Biochemist: This site poses an awkward chemical problem: a binder has to cover a hydrophobic patch while accommodating the aspartates and arginines around it. The target is a head-tail joining protein from Paracoccaceae.

Target sequence: MTAFAAALDALFADAHLARDVVYTAEGGAPSLVRAILRRPDDVTGFGEAHISSQTTRLDLRLAEVANPRPGDRIEIDGDAFLIQGEPVRDRGRLVWTVELCPA

Starting minibinder, 64 residues: NMRKEARKIYLAIIEAYDKGEPIEVKVDMSEEDVEKFFKKLFNNANINFEYDEETKRLKIFFER

In silico complex, binder last:
Amino acid sequence: MTAFAAALDALFADAHLARDVVYTAEGGAPSLVRAILRRPDDVTGFGEAHISSQTTRLDLRLAEVANPRPGDRIEIDGDAFLIQGEPVRDRGRLVWTVELCPA
Amino acid sequence: NMRKEARKIYLAIIEAYDKGEPIEVKVDMSEEDVEKFFKKLFNNANINFEYDEETKRLKIFFER
């Protein structure tokens, strides 16, 4: 558990894997957090002719965002998104996966 | 590209952790780049890997 949490810190610090995003809870102040962007085709990524425009998902560490809620705001490279639906938490209670829709 | 390959490794690490069993993925990386990626995790995790650059098969597993 502790070793895996430390590995997650290293993964979320990686410049190729993770990026800075601005997270704002409804009624809260914006904060800069590390996030890993998931694409619908990441699992099958072979043979695609173009990048899919399907729903984007984002992984956040609980240590940085304890309780993301539907309607909370995420800004990625100046583009605004809202969390849609209920965030999903991993079994280890270390990572949230959230689904994004344009704001 | 390295961003896409890194995401594959990340997802495999998560799956290996969640299931408690080895996970194998195919990545288009040199053996050196795979070693560099996992070296960043060196002192922070009991994450292990086996990579065959010829077949591009990367196996990820946790050791107790």

Structural biologist: Every structure and binding effect we discuss is computed, and none is measured. The binder meets the site mainly through two helices. Each trial makes replacements in the best binder so far, the reference, and is compared with it.

Biochemist: In the binder's first helix, Lys4 has no steady contact, Arg7 lies against target Leu17 and forms a salt bridge with target Asp42, and Tyr17 meets target Phe4. How is binding affected by K4Q/R7T/Y17F?

Structural biologist: It isn't, really, in the prediction, so the reference stays. Gln4 grazes target Asp41 and Asp42, Thr7 grazes target Leu17 and Asp42, and Phe17 keeps the aromatic contact. The salt bridge may be dispensable.

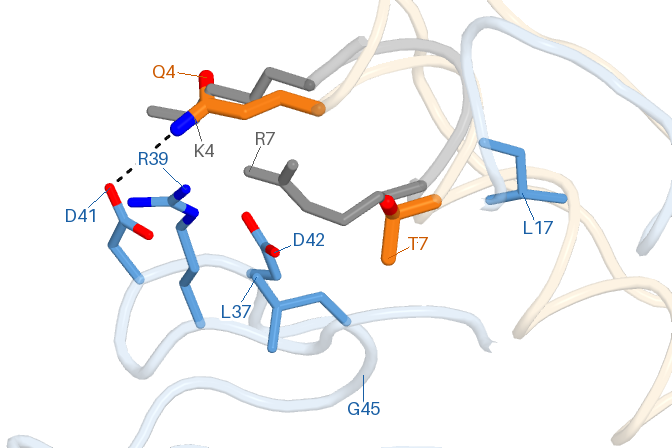
R7T and K4Q, with old side chains gray and new ones orange, near target Leu17, Asp41 and Asp42 in blue. Throughout, dashed lines are the polar contacts of just the one model drawn; the discussion ignores those that don't recur across predictions.

Biochemist: Binder Arg3 touches target His16 near target Arg19, Lys4 is free, and Lys40, in the second helix, pairs with target Asp14. Does R3Y/K4H/K40D raise, lower or preserve binding?

Structural biologist: It lowers predicted binding sharply and is dropped. The binder cannot be placed reliably, so there are no contacts to interpret. Asp40 might repel target Asp14, but that replacement isn't isolated.

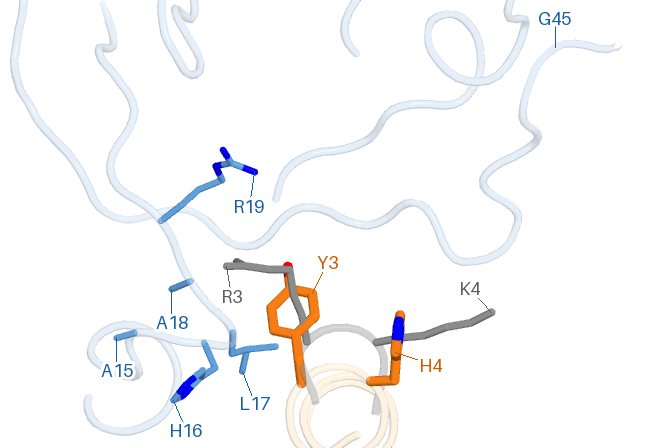
R3Y and K4H near target His16, Leu17 and Arg19.

Biochemist: Besides those arginines facing target His16, Leu17 and Asp42, the binder has Leu41 against target Ala10 and Leu11. Is it improved by R3N/R7N/L41F?

Structural biologist: It appears not; modelled binding hardly changes, and the reference stands. Asn3 still touches target His16, Asn7 hydrogen-bonds to the target backbone at Leu37 and Arg39, and Phe41 additionally reaches target Asp14. Losses elsewhere, including binder Tyr10's contact with target Leu11, may offset the gains.

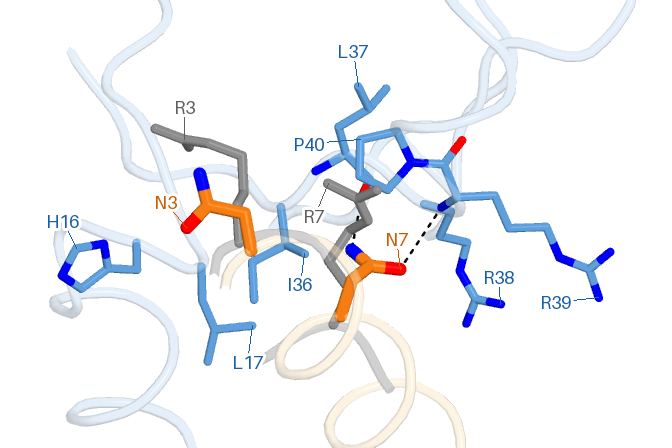
R7N and R3N near target His16, Leu37, Arg39 and Pro40.

Biochemist: The binder's terminal Arg64 has no steady partner. Is R64Q affinity-enhancing, affinity-reducing or affinity-neutral?

Structural biologist: Affinity-neutral by prediction, and not kept. Gln64 finds no partner either, which probably explains it, although binder Ala45 loses contact with target Ala7.

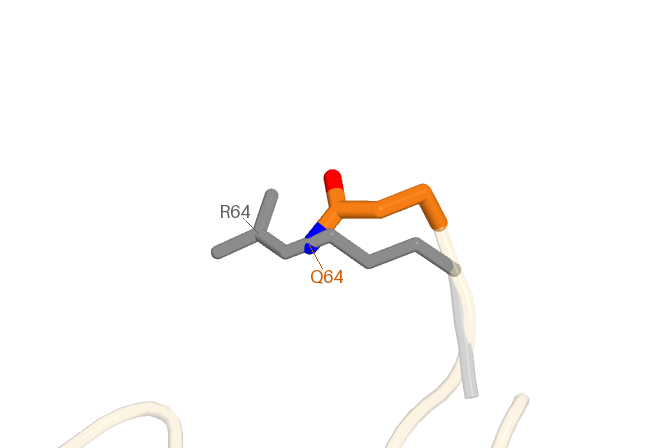
R64Q, with no target residue close enough to draw.

Biochemist: Back to binder Arg3 by target His16, Arg7 by target Leu17 and Asp42, and Tyr17 on target Phe4. Would R3Q/R7V/Y17F help or hurt?

Structural biologist: Neither, really, as computed, so we keep the starting design. Gln3 hydrogen-bonds to the backbone of target Leu37, Val7 only brushes target Leu17, Ile36 and Leu37, and Phe17 stays on target Phe4. The new bond may balance looser packing.

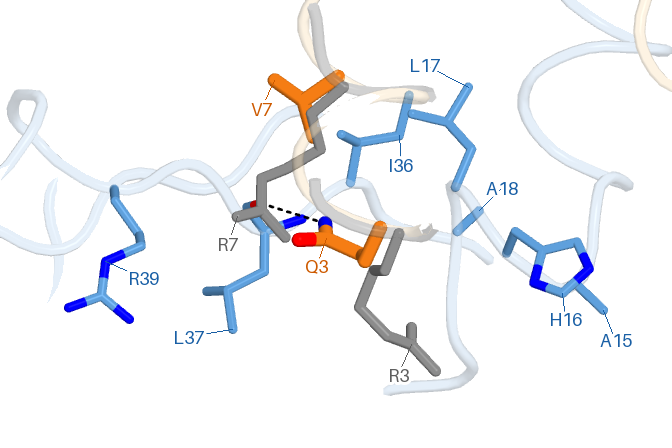
R7V and R3Q near target Leu17, Ile36 and Leu37.

Biochemist: How is binding affected by R7V alone, removing the arginine that rests on target Leu17 and pairs with target Asp42?

Structural biologist: Positively, in the prediction, and this becomes the reference. Val7 sits against both residues without a salt bridge. A compact hydrophobic group may suit this spot beside a leucine. Context seems to matter, though, since the previous trial includes the same valine without a gain.

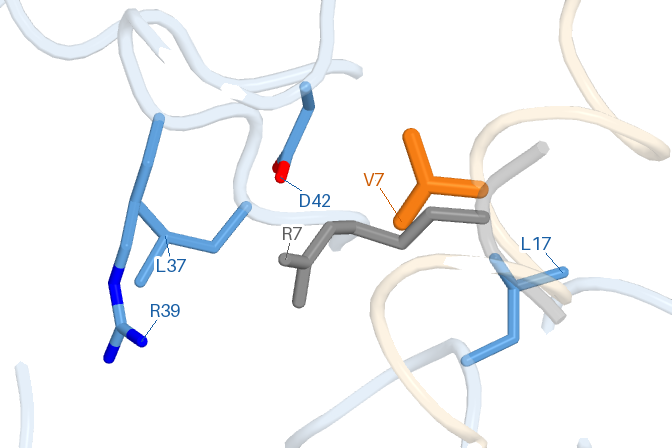
R7V near target Leu17, Leu37, Arg39 and Asp42.

Biochemist: Binder Leu11 now touches target Arg38. On the second helix, Phe37 meets the target's own Leu11, and Ala45 meets target Ala3. Does L11H/F37Y/A45Y raise, lower or preserve binding?

Structural biologist: It lowers expected binding greatly, and the reference is unchanged. No dependable arrangement of the complex emerges. Tyr45 could crowd the target helix, while His11 and Tyr37 add polar groups to hydrophobic side chains. Any of them could be responsible.

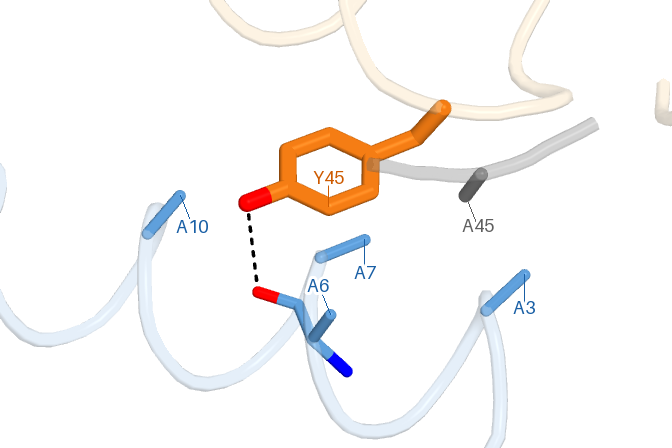
A45Y near target Ala3, Ala6, Ala7 and Ala10.

Biochemist: Ile23, in the binder's first strand, makes no lasting target contact. Is the binder improved by I23Q?

Structural biologist: It appears not; predicted binding is much the same, and isoleucine stays. Gln23 doesn't engage the target either, so there is probably little to gain.

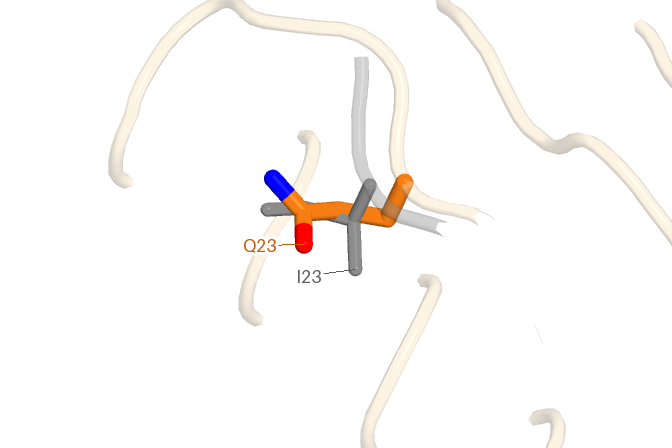
I23Q, with no target residue near enough to show.

Biochemist: Binder Ala6 touches target Leu17, Ile13 touches target Phe4 and Leu11, and Lys40 pairs with target Asp14. How would you categorise A6F/I13V/K40M?

Structural biologist: Strongly affinity-reducing in the model, so it is discarded. Phe6 reaches target His16 and Leu17, but Met40 has no steady partner. Binder Val13, Phe37 and Leu41 all lose target Leu11, although binder Phe42 picks it up. Disturbed packing around that leucine is a plausible cause, without singling out one replacement.

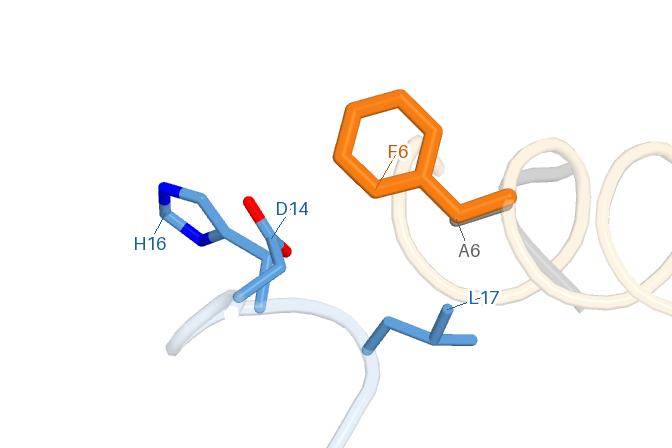
A6F near target Asp14, His16 and Leu17.

Biochemist: Would K40P alone help or hurt? It takes away the second helix's salt bridge to target Asp14.

Structural biologist: Help, according to the prediction, and it joins Val7 in the reference. Pro40 just grazes target Ala10, while binder Phe37 gains target Asp14 and Lys4 gains target Asp42. Binder Asp18 loses a backbone hydrogen bond with target Arg91. Proline restricts the backbone and often bends helices, so it may reseat this one. Simply removing lysine may not suffice: aspartate and methionine both appear here in much poorer combinations.

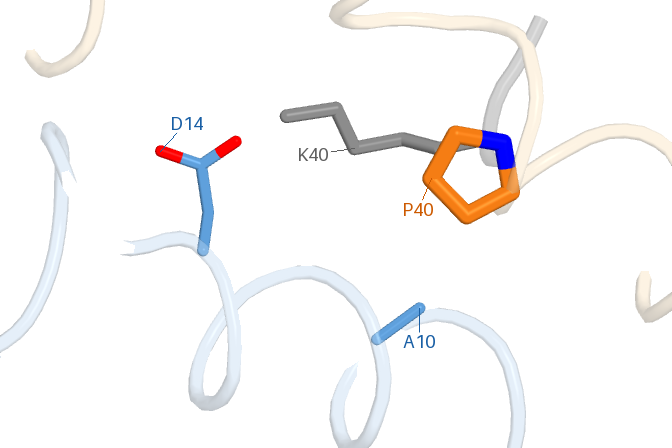
K40P near target Ala10 and Asp14.

Biochemist: Binder Ala6 now touches target His16 and Leu17, Glu24 has no steady contact, and Asn44 lies on target Ala6 and Ala7. How is binding affected by A6K/E24I/N44V?

Structural biologist: Positively, as modelled, and all three are carried forward. Lys6 keeps alanine's contacts, adding a salt bridge to target Asp14 and a hydrogen bond to target His16. Val44 rests on target Ala6, and Ile24 stays out of the interface. Both lysine's reach and valine's nonpolar surface could contribute, but this trial cannot divide the credit.

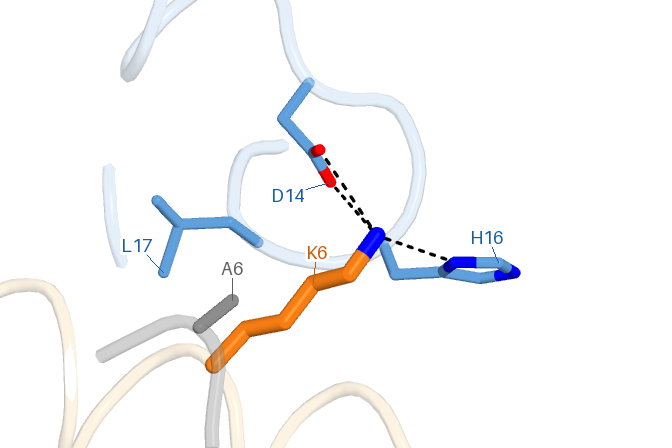
A6K near target Asp14, His16 and Leu17.

Biochemist: Binder Ile23 still lacks a target partner. In this reference, does I23Q raise, lower or preserve binding?

Structural biologist: It preserves predicted binding and isn't adopted. Gln23 again makes no steady contact, suggesting that this position matters little to the interface.

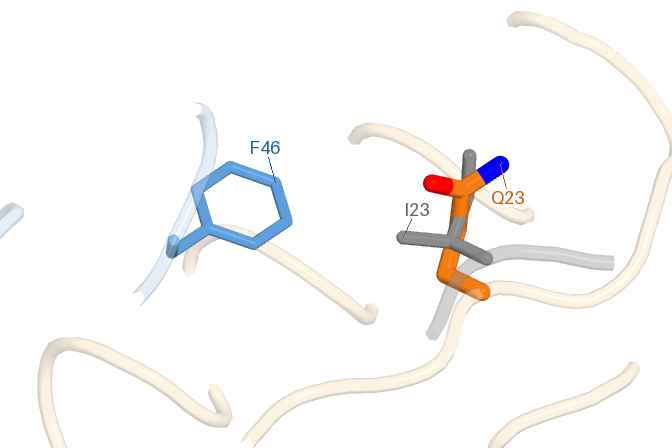
I23Q with target Phe46.

Biochemist: Binder Lys6 lies along target Asp14, His16 and Leu17, with polar bonds to the first two. Is the binder improved by K6M?

Structural biologist: It appears not; computed binding is about level, so lysine remains. Met6 keeps target His16 and Leu17 but loses both polar bonds, and binder Ile13 slips off target Leu11. I infer that the charge is optional and that packing by a long, flexible side chain can serve as well.

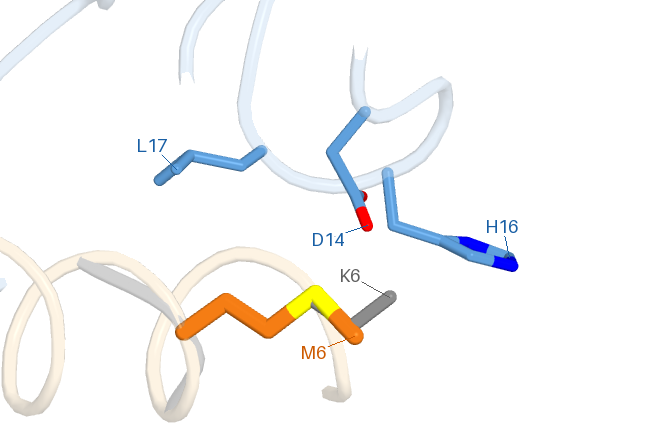
K6M near target Asp14, His16 and Leu17.

Biochemist: Binder Lys8 touches target Thr44, Tyr17 meets target Phe4, and Lys59, in the third strand, has no partner. Which category fits K8R/Y17F/K59R?

Structural biologist: Affinity-neutral in the prediction, leaving the reference in place. Arg8 skims target Asp42, Gly45 and Phe46, Phe17 retains target Phe4, and Arg59 remains unengaged. These conservative replacements presumably preserve the relevant chemistry.

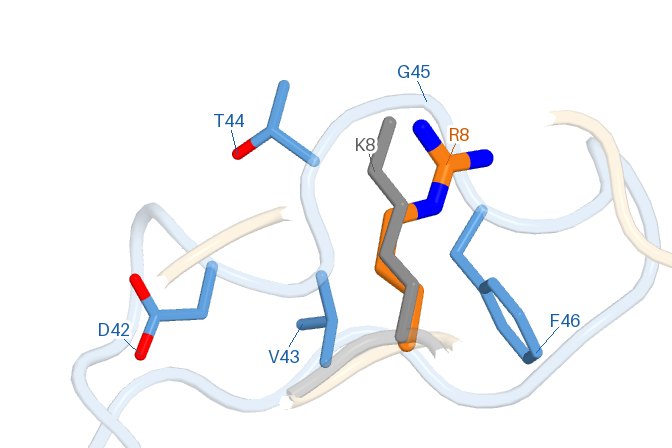
K8R near target Asp42, Thr44, Gly45 and Phe46.

Biochemist: Binder Arg3 now touches target His16, bonds to the backbone of target Leu37 and pairs with target Asp42, but sits near the positive target Arg39. Binder Tyr17 and Phe62 both meet target Phe4. Would R3Q/Y17F/F62L help or hurt?

Structural biologist: Help, by prediction, giving a new reference. Gln3 lies against target His16 and Leu17 and hydrogen-bonds to the target backbone at Leu17 and Leu37. Phe17 covers target Ala3, Phe4 and Ala7, Leu62 has no steady contact, and binder Lys4 releases target Asp41 and Asp42.

Glutamine may relieve charge repulsion, and the smaller Leu62 may let Phe17 settle. However, R3Q and Y17F also occur in neutral combinations, and F62L isn't tested alone, so the gain belongs to the set.

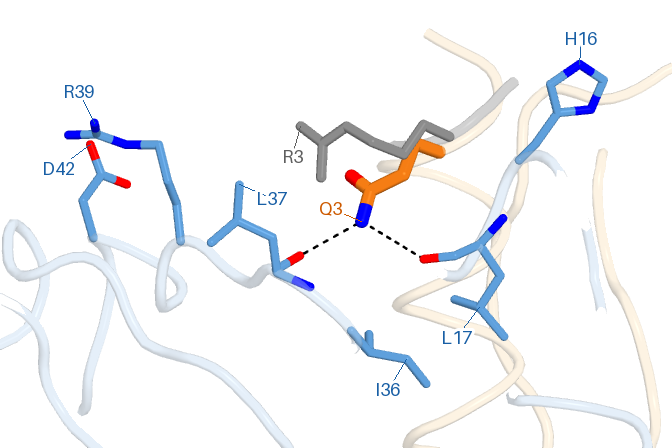
R3Q near target His16, Leu17, Leu37 and Arg39.

Biochemist: Binder Val44 rests on target Ala6. How is binding affected by V44S?

Structural biologist: Negatively, with a large predicted loss, so valine stays. Ser44 only brushes target Ala10. Binder Phe37 leaves target Leu11, Asp14 and Leu17 for target His16. A small polar side chain probably sits poorly on this alanine-rich surface, unsettling packing further along the binder's helix.

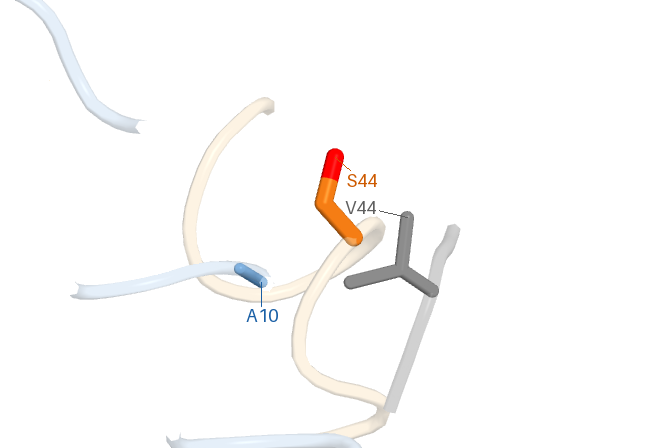
V44S near target Ala10, with the old binder laid onto the new pose.

Biochemist: Which design comes out best overall?

Structural biologist: The one carrying R3Q/A6K/R7V/Y17F/E24I/K40P/N44V/F62L. Its predicted binding is far better than the starting design's, and its interface is modelled with confidence.

Final sequence: NMQKEKVKIYLAIIEAFDKGEPIIVKVDMSEEDVEKFFKPLFNVANINFEYDEETKRLKIFLER

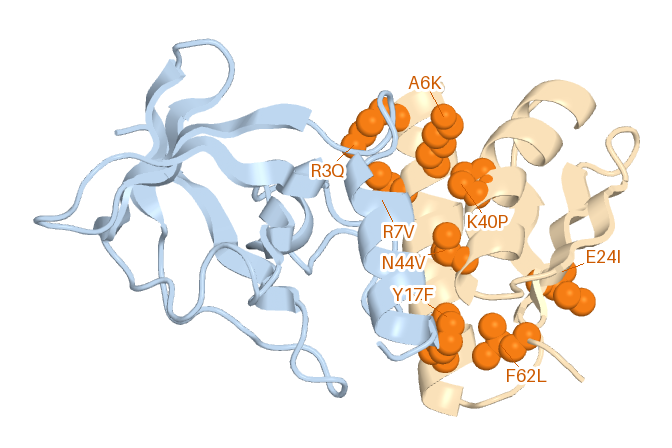
The whole final complex, with the target pale blue, the binder pale orange and side chains that differ from the start as orange spheres.

Biochemist: So what does this target want from a binder?

Structural biologist: The predictions favor a hydrophobic centre, with binder Tyr10, Ile13, Phe37 and Leu41 around target Leu11. Tyr10 also hydrogen-bonds to target Asp59, and binder Asp18 pairs with target Arg91, though no trial varies either. The target's alanine-rich helix suits nonpolar partners: an aromatic ring at binder position 17, valine at 44 and probably something small at 45.

Around target His16 and Leu17, they favor a neutral hydrogen-bonding side chain at binder position 3, a long lysine or methionine at 6, and a compact valine at 7. The gains involving positions 3 and 6 come only from combinations. Valine at 7 and proline at 40 each improve predicted binding alone while removing a salt bridge, so such bridges need not be preserved for their own sake.

They disfavor serine at binder position 44 and changes that pull binder Phe37 off target Leu11. Less certainly, they argue against bulk at 45, added polarity at 11 and 37, and an acid facing target Asp14.